A tryptophan on one strand of the target lies between the first two helices of a 72-residue minibinder, and both helices press against it. The target is the Immunity MXAN-0049 protein domain-containing protein from a Polyangiaceae bacterium.

Target sequence: MTAIYGTLNAKGYEIVTCESYDDIRQLADLGGTSRKGDWTPARVERTRPSRRGGNKPADLPQSSFAFIMRRPAVDALQDIIDTHGEVLPLATTDNVELFVFNPRFVIDAFDRERSTYEQIPGTSTLWIRKYVFIESAIRGIDIFRMPIPGAHSLFFSDRFVERVKAAKLKGTDFIKLWSSE

Starting binder: MDEKYIEYLLKPFVDEFNLTESKEEKQYLFDFALEKIMEIFPSLSEKKAKKLIRRNVKKYGGKFDFAEEEDE

The two are predicted to dock like this:
Amino acid sequence: MTAIYGTLNAKGYEIVTCESYDDIRQLADLGGTSRKGDWTPARVERTRPSRRGGNKPADLPQSSFAFIMRRPAVDALQDIIDTHGEVLPLATTDNVELFVFNPRFVIDAFDRERSTYEQIPGTSTLWIRKYVFIESAIRGIDIFRMPIPGAHSLFFSDRFVERVKAAKLKGTDFIKLWSSE
Amino acid sequence: MDEKYIEYLLKPFVDEFNLTESKEEKQYLFDFALEKIMEIFPSLSEKKAKKLIRRNVKKYGGKFDFAEEEDE
């Protein structure tokens, strides 16, 4: 049985926002190609997700396009990072260490016959309401991105989710999007 | 009602909104999301639906820099 998860901000934890559209685009363009040789850290800040909610430090603070990690998360997940991509430093105004994950695997695993979606008029972006994945395309993969506008976020396996829980990393909730059986 | 899944449904819109600098295109995207949210949740008032969309855009780094009307 294969299950695939997306991510959301965990209640009470900080999020990360980009300083400019250029920073947003730089993070949105990640995937499939190493950037260690020519990376300029995108500029980000840690922000409160709502006025009344908490703003606790997150090991895995959510961002719109990016999977962002603090040092404890990088350390705890290093073996998966090494086989599934790389981490790249971000620039913060308060010198807090933050990294963005750049995935190696960019795979079109989207089952268009069984998924429910529609194209946002005037764009190439899909508004996806029900995710179905092609299991054979992602067998044995813990982290991947799809080359599909509207699904810029990363997708995660059961095994990855279990590793995050075992390491007690905070700041991200995992949402099951699909399972094979 | 699963509030987390509803929030995840808005992510493609939020992603597109955050990549768009054009005020006209942002307004178009906002209107599209509003129509869809009100279709899915017909008991929501237009005001509450707008608030839900704005919260999600803001939560994930979005900017409101288009001519949306605010209640005065």
């Amino acid at each position: 049985m294969t299950a695939i998860y997306g991510t959301l901000n965990a209640k009470g934890y900080e999020i990360v926002t980009c300083e400019s559209y250029d920073d947003i685009r730089q993070l949105a363009d990640l995937g499939g190609t190493s950037r260690k040789g020519d990376w300029t850290p995108a500029r980000v800040e840690r922000t409160r997700p709502s006025r009344r909610g908490g703003n606790k430090p997150a090991d895995l603070p959510q961002s719109s396009f990016a999977f962002i990690m603090r040092r404890p998360a990088v350390d705890a997940l290093q073996d998966i990072i090494d086989t599934h991509g790389e981490v790249l430093p971000l620039a913060t105004t308060d010198n807090v260490e933050l990294f963005v994950f750049n995935p190696r695997f960019v795979i079109d695993a989207f089952d268009r016959e069984r998924s429910t979606y529609e194209q946002i008029p005037g764009t190439s972006t899909l508004w996806i309401r029900k995710y179905v994945f092609i299991e054979s395309a992602i067998r044995g993969i813990d982290i991947f991105r799809m080359p599909i506008p509207g699904a810029h976020s990363l997708f995660f396996s059961d095994r990855f989710v279990e590793r995050v829980k075992a390491a007690k990393l905070k700041g991200t909730d995992f949402i099951k999007l699909w399972s094979s059986e | 009602m699963d509030e987390k899944y509803i929030e995840y449904l808005l992510k493609p819109f939020v992603d597109e909104f955050n990549l768009t600098e054009s005020k006209e295109e942002k307004q178009y995207l906002f209107d599209f999301a509003l129509e869809k949210i009100m279709e899915i949740f017909p008991s929501l008032s237009e005001k509450k639906a707008k608030k839900l969309i704005r919260r999600n855009v803001k939560k994930y780094g979005g900017k409101f820099d288009f001519a949306e009307e605010e209640d005065e």

None of these binders has been made or tested; their structures and binding effects are all predictions. Each mutant is compared with the parent sequence, the best design so far, and replaces it only if predicted to bind better.

Consider L9N, in helix 1 of the binder. The leucine rests against target R129, and its backbone hydrogen-bonds to target W127. Predicted binding is unaffected, so the parent stands. Asparagine gives up the R129 contact but keeps the backbone bond, which presumably needs no particular side chain.

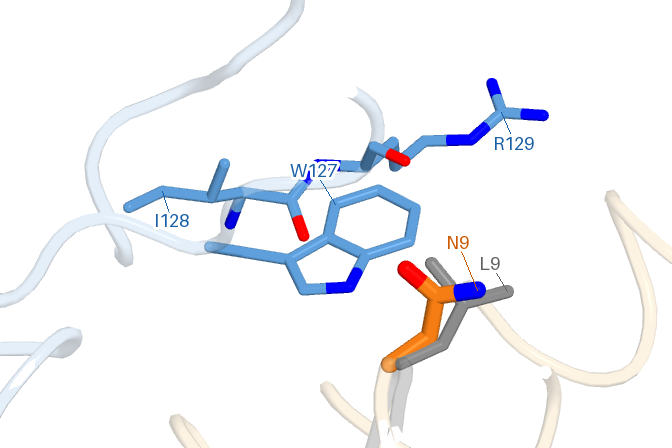
L9N beside target W127, I128 and R129, with the old side chain in gray, the new one in orange and target residues in blue. In every panel, a dashed line is a polar contact in that particular model; a bond that most other predictions lack is treated as absent in the text.

The next mutant combines E16N, K36M, Y60N and G61H. In the parent, E16 hydrogen-bonds to target T125, K36 forms a salt bridge with target E118 and touches W127, Y60 lies against target S63 and S64, and G61 grazes target T17. The variant is expected to bind worse and is dropped. N16 keeps its bond and H61 reaches target S64, but M36 loses the salt bridge and N60 loses target S63. Either loss could contribute, though the substitutions cannot be separated here.

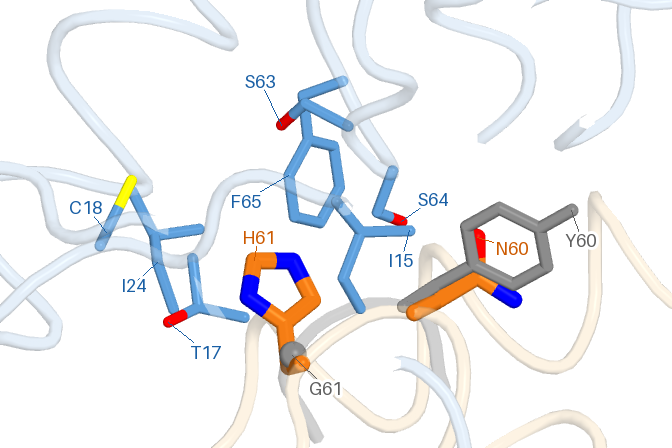
Y60N and G61H, with target T17, S63, S64 and F65.

K4R, Y8F, K11S and F32T also enter together. Binder K4 pairs with target D173, Y8 nestles among target G6, L8, Y131 and L177, K11 hydrogen-bonds to target S153, and F32 covers target E118, I120, P121 and W127. In the model, this mutant binds as strongly as the parent sequence. R4 adds a bond to the backbone of target N9 and F8 keeps the tyrosine's neighbors, while S11 and T32 largely withdraw. Gains and losses may cancel, or each may be small.

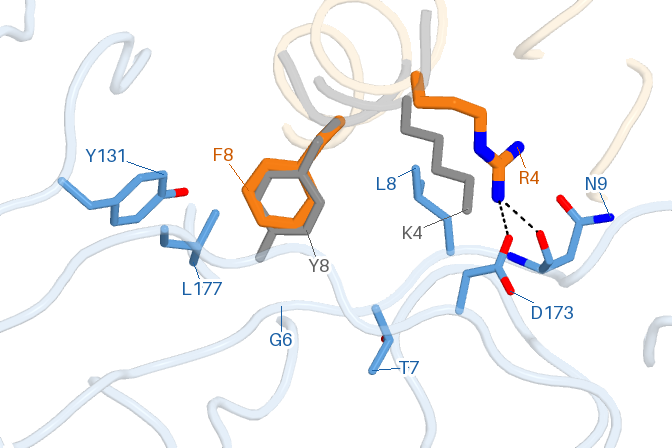
Y8F and K4R, with target G6, L8, N9, Y131, D173 and L177.

Another mutant carries T20Y, K26R, Y28E and K36R. Binder K26 and the backbone of T20 hydrogen-bond to target Y21, Y28 touches target P121 and bonds to its backbone, and K36 pairs with target E118. The set makes for unchanged predicted binding. The arginines preserve the lysines' interactions, as suits an exchange of like charges. Y20 keeps its backbone bond and reaches target T123, whereas E28 leaves the interface.

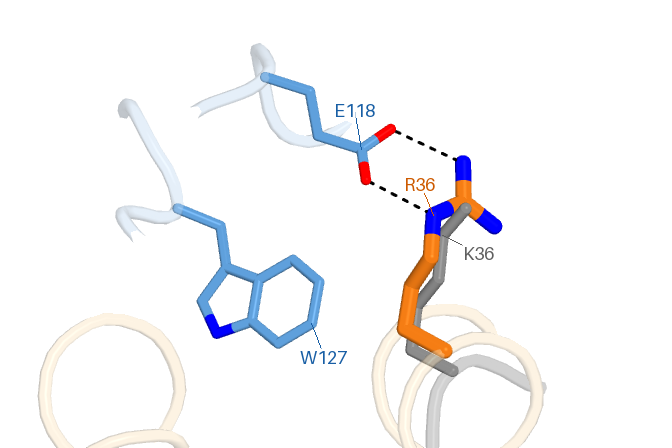
K36R, with target E118 and W127.

Y8F alone removes the hydroxyl from the binder ring that sits among target G6, L8, Y131 and L177. Relative to the parent sequence, it gives an equivalent predicted binder. Phenylalanine meets the same residues, which suggests that this largely nonpolar patch has little need of the hydroxyl.

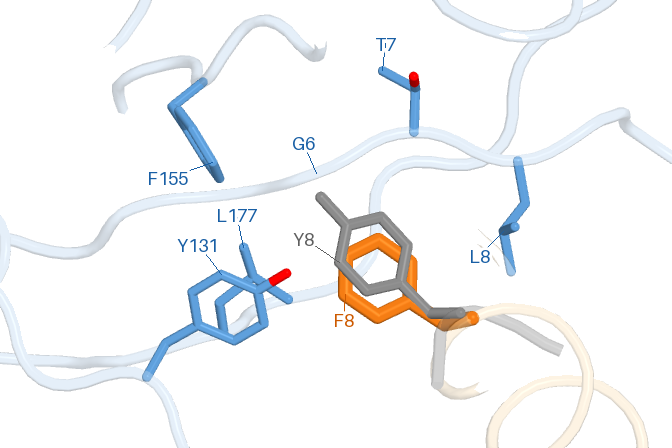
Y8F, with target G6, L8, Y131, F155 and L177.

Y60H, in helix 3, shrinks the ring lying against target S63 and S64. With histidine introduced, computed affinity holds steady. The new ring only brushes S64, so the full tyrosine contact appears dispensable in this parent.

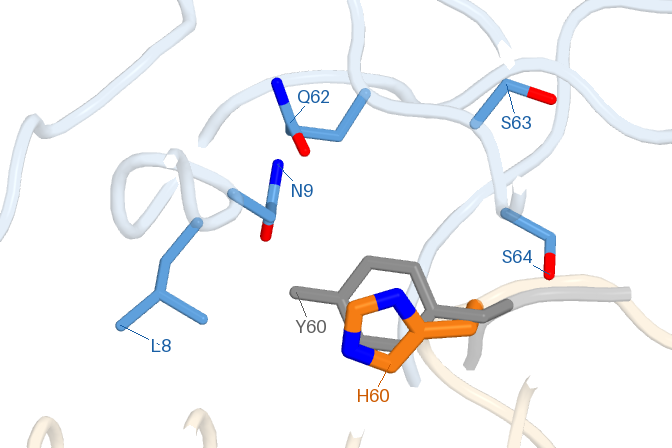
Y60H, with target Q62, S63 and S64.

Here Y28E is examined by itself, removing the helix 2 tyrosine that touches target P121 and bonds to its backbone. Modelled binding is unaffected. Glutamate finds no lasting partner, while binder F13 now meets target I120 and W127. That packing may compensate, or the tyrosine may simply contribute little.

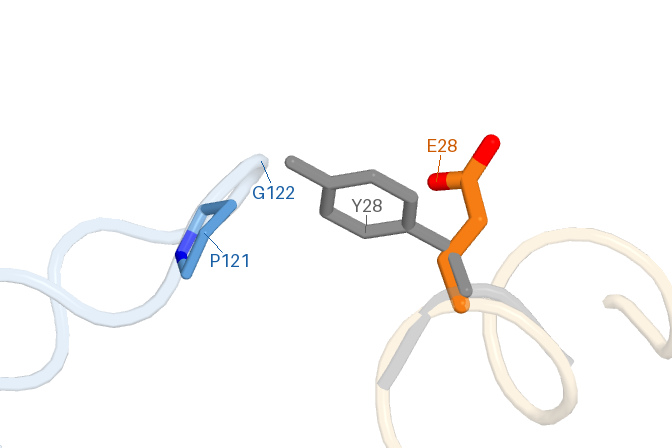
Y28E, with target P121 and G122.

K36A truncates the helix 2 lysine that pairs with target E118 and leans on target W127. The variant is predicted to bind about equally. Alanine still touches W127 but cannot form the salt bridge. Such a bridge may be worth little, because charged groups give up favorable interactions with water in order to pair.

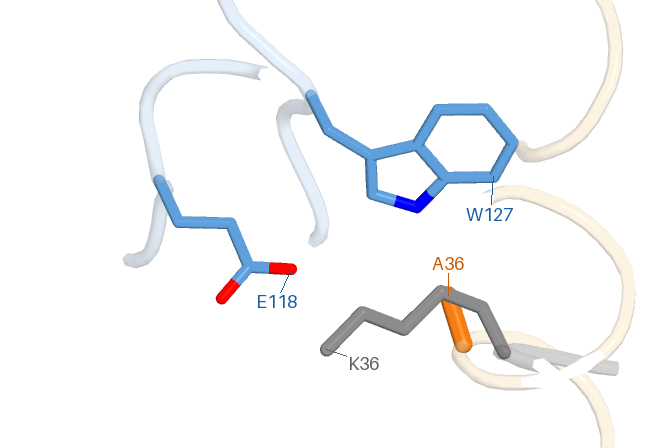
K36A, with target E118 and W127.

K4M takes the charge from a helix 1 residue that touches target L8 and pairs with target D173. By prediction, the mutant binds as strongly as the parent, which is still the starting sequence. Methionine lies against target L8, D173 and I175, so added packing plausibly stands in for the salt bridge.

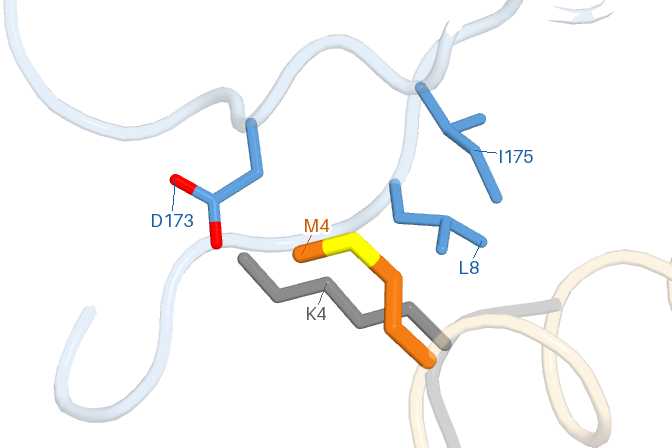
K4M, with target L8, D173 and I175.

F32T, now alone, removes the helix 2 ring that covers target E118, I120, P121 and W127. It makes for a better predicted binder and becomes the parent sequence. Threonine touches only P121, but binder F13 gains target I120 and W127, and binder Y8 gains target I175. The smaller residue may let helix 1 settle more favorably. The F13 contacts cannot be the whole explanation, since they also appear with the neutral Y28E. In the earlier combination containing F32T, the accompanying substitutions presumably mask its benefit.

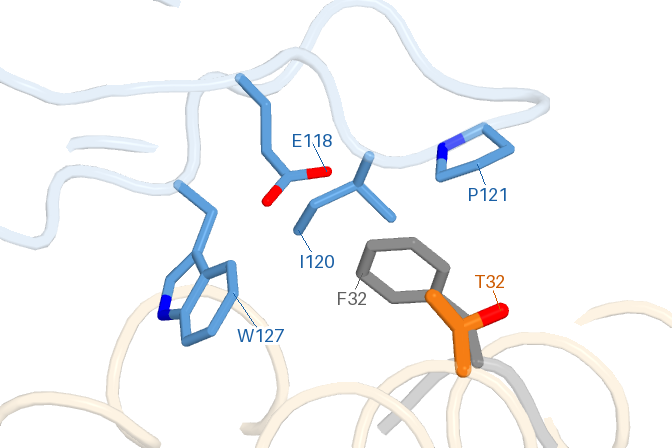
F32T, with target E118, I120, P121 and W127.

P12T, Y28N, K59R and G61I are added to this parent. Its P12 only skims target I120, T125, L126 and W127, Y28 touches target P121, K59 touches target P49, and G61 grazes target T17. Relative to the parent, the mutant is a better binder in the model, and all four substitutions are carried forward. T12 packs against target W127, N28 loses contact, and R59 and I61 behave much like their predecessors. Elsewhere, binder Y60 gains target I15 and Q62, and binder K11 moves its hydrogen bond from the backbone of target T7 to that of S64. Replacing proline restores a backbone amide hydrogen and may regularize helix 1, but no single substitution can be credited.

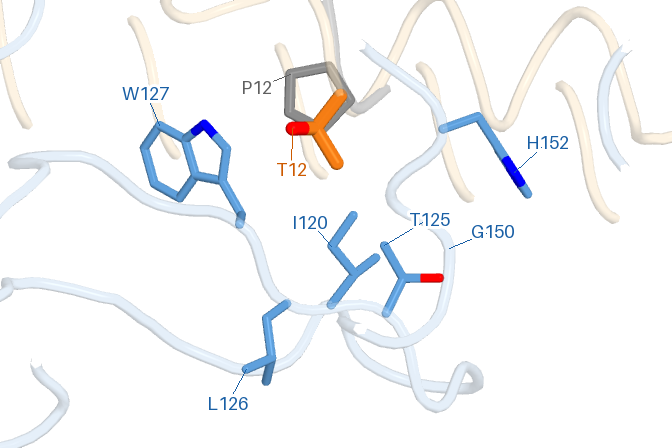
P12T, with target I120, T125, L126 and W127.

E7K reverses the charge of a helix 1 residue resting on target L8. With lysine introduced, predicted affinity falls, and glutamate is retained. K7 still touches L8, but farther along the binder, R59, Y60 and K63 lose target P49, Q62 and E45, respectively. The local contacts do not explain the result.

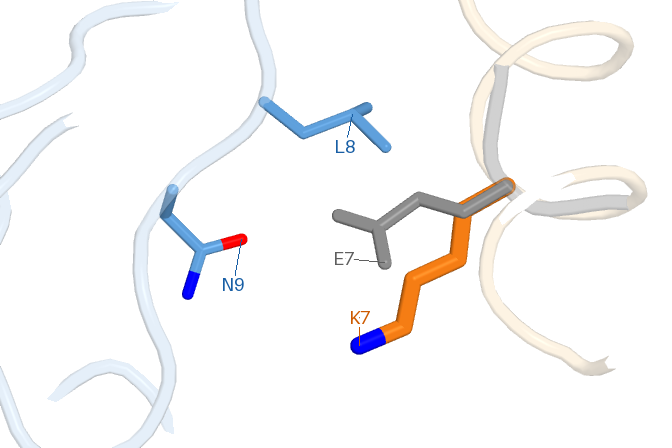
E7K, with target L8 and N9.

K4R is next examined alone. In the current parent, the lysine touches target L8, bonds to the backbone of target N9 and pairs with target D173. Computed binding is unaffected. Arginine reproduces each interaction, so either long, positive side chain seems to serve.

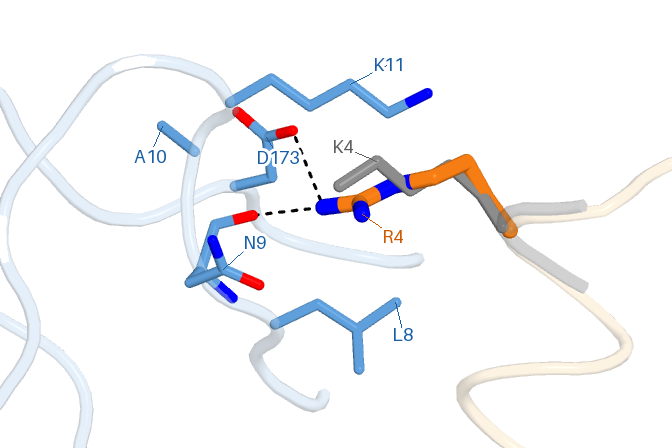
K4R, with target L8, N9 and D173.

Y60A removes the binder ring that now spans target I15, Q62, S63 and S64. This variant is expected to bind worse and is set aside. Alanine scarcely reaches target T17 and S64, and binder D65 loses its hydrogen bond to target Y21. Histidine is tolerated in the earlier parent despite little contact, so a ring may help to support this part of the binder, or the tyrosine may matter more now that it packs more broadly.

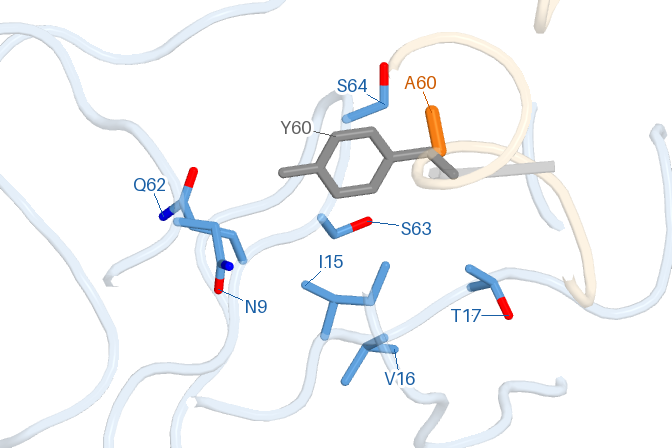
Y60A, with target I15, T17, Q62, S63 and S64.

T12N puts an amide in place of the binder threonine lying against target W127. The mutant is predicted to bind far less strongly than the parent sequence, so threonine stays. Asparagine leaves W127 and hydrogen-bonds to target Y131 and the backbone of G150. Meanwhile, binder F13 loses target I120 and W127, and binder L19 loses target I24. The likely lesson is that new hydrogen bonds do not repay disturbed nonpolar packing along helix 1.

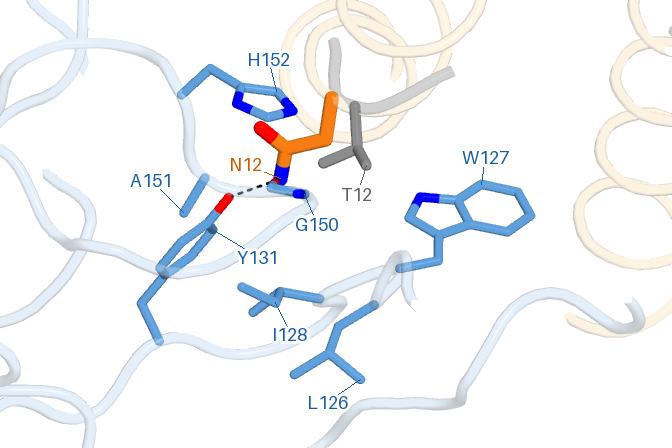
T12N, with target W127, Y131 and G150.

F64Y adds a hydroxyl to the helix 4 ring that rests on target C18, E19, S20, Y21 and I24. It makes for unchanged predicted binding, and the parent is kept. Yet the tyrosine has no stable target contact, and binder T20, E21 and K26 lose polar interactions with target Y21 and R25. New contacts from binder Y5, Y8 and K11 may compensate in a shifted pose, although the balance is unclear.

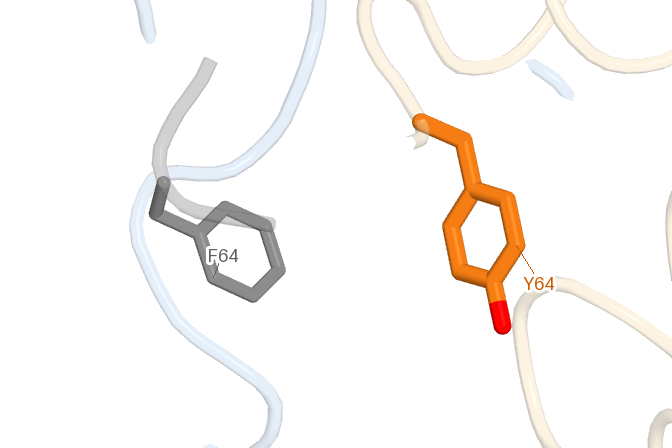
F64Y, with the old binder laid onto the new pose and no target residue near enough to be drawn.

The best design overall carries P12T, Y28N, F32T, K59R and G61I, and is predicted to bind far better than the starting binder.

Final sequence: MDEKYIEYLLKTFVDEFNLTESKEEKQNLFDTALEKIMEIFPSLSEKKAKKLIRRNVKRYIGKFDFAEEEDE

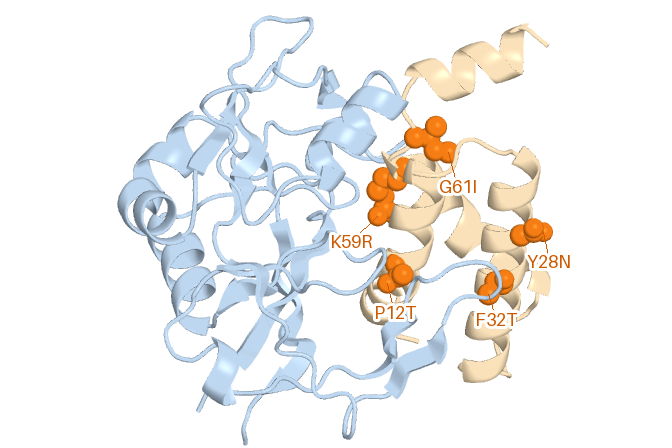
The final complex, with the target in pale blue, the binder in pale orange and side chains that differ from the start as orange spheres.

The predictions favor an interface carried by helix 1 and organized around target W127. Binder T12 and F13 pack against this tryptophan, joined by K36 and I40 from helix 2, while threonine is preferred to a bulky phenylalanine at nearby position 32. On one side, tyrosine or phenylalanine at binder position 8 fills the patch around target L8, Y131 and L177. On the other, binder D15 and E16 supply hydrogen bonds and L19 meets target I24 and F65, although none of these three binder positions is varied alone. Binder position 60 favors a ring near target Q62 to S64.

The modelled interface is more forgiving at binder positions 4, 9, 28 and 36, where a salt bridge or side-chain contact can be given up without evident cost. The substitutions to avoid, by prediction, are lysine at position 7, alanine at position 60 and especially asparagine at position 12, which trades packing on the target tryptophan for hydrogen bonds.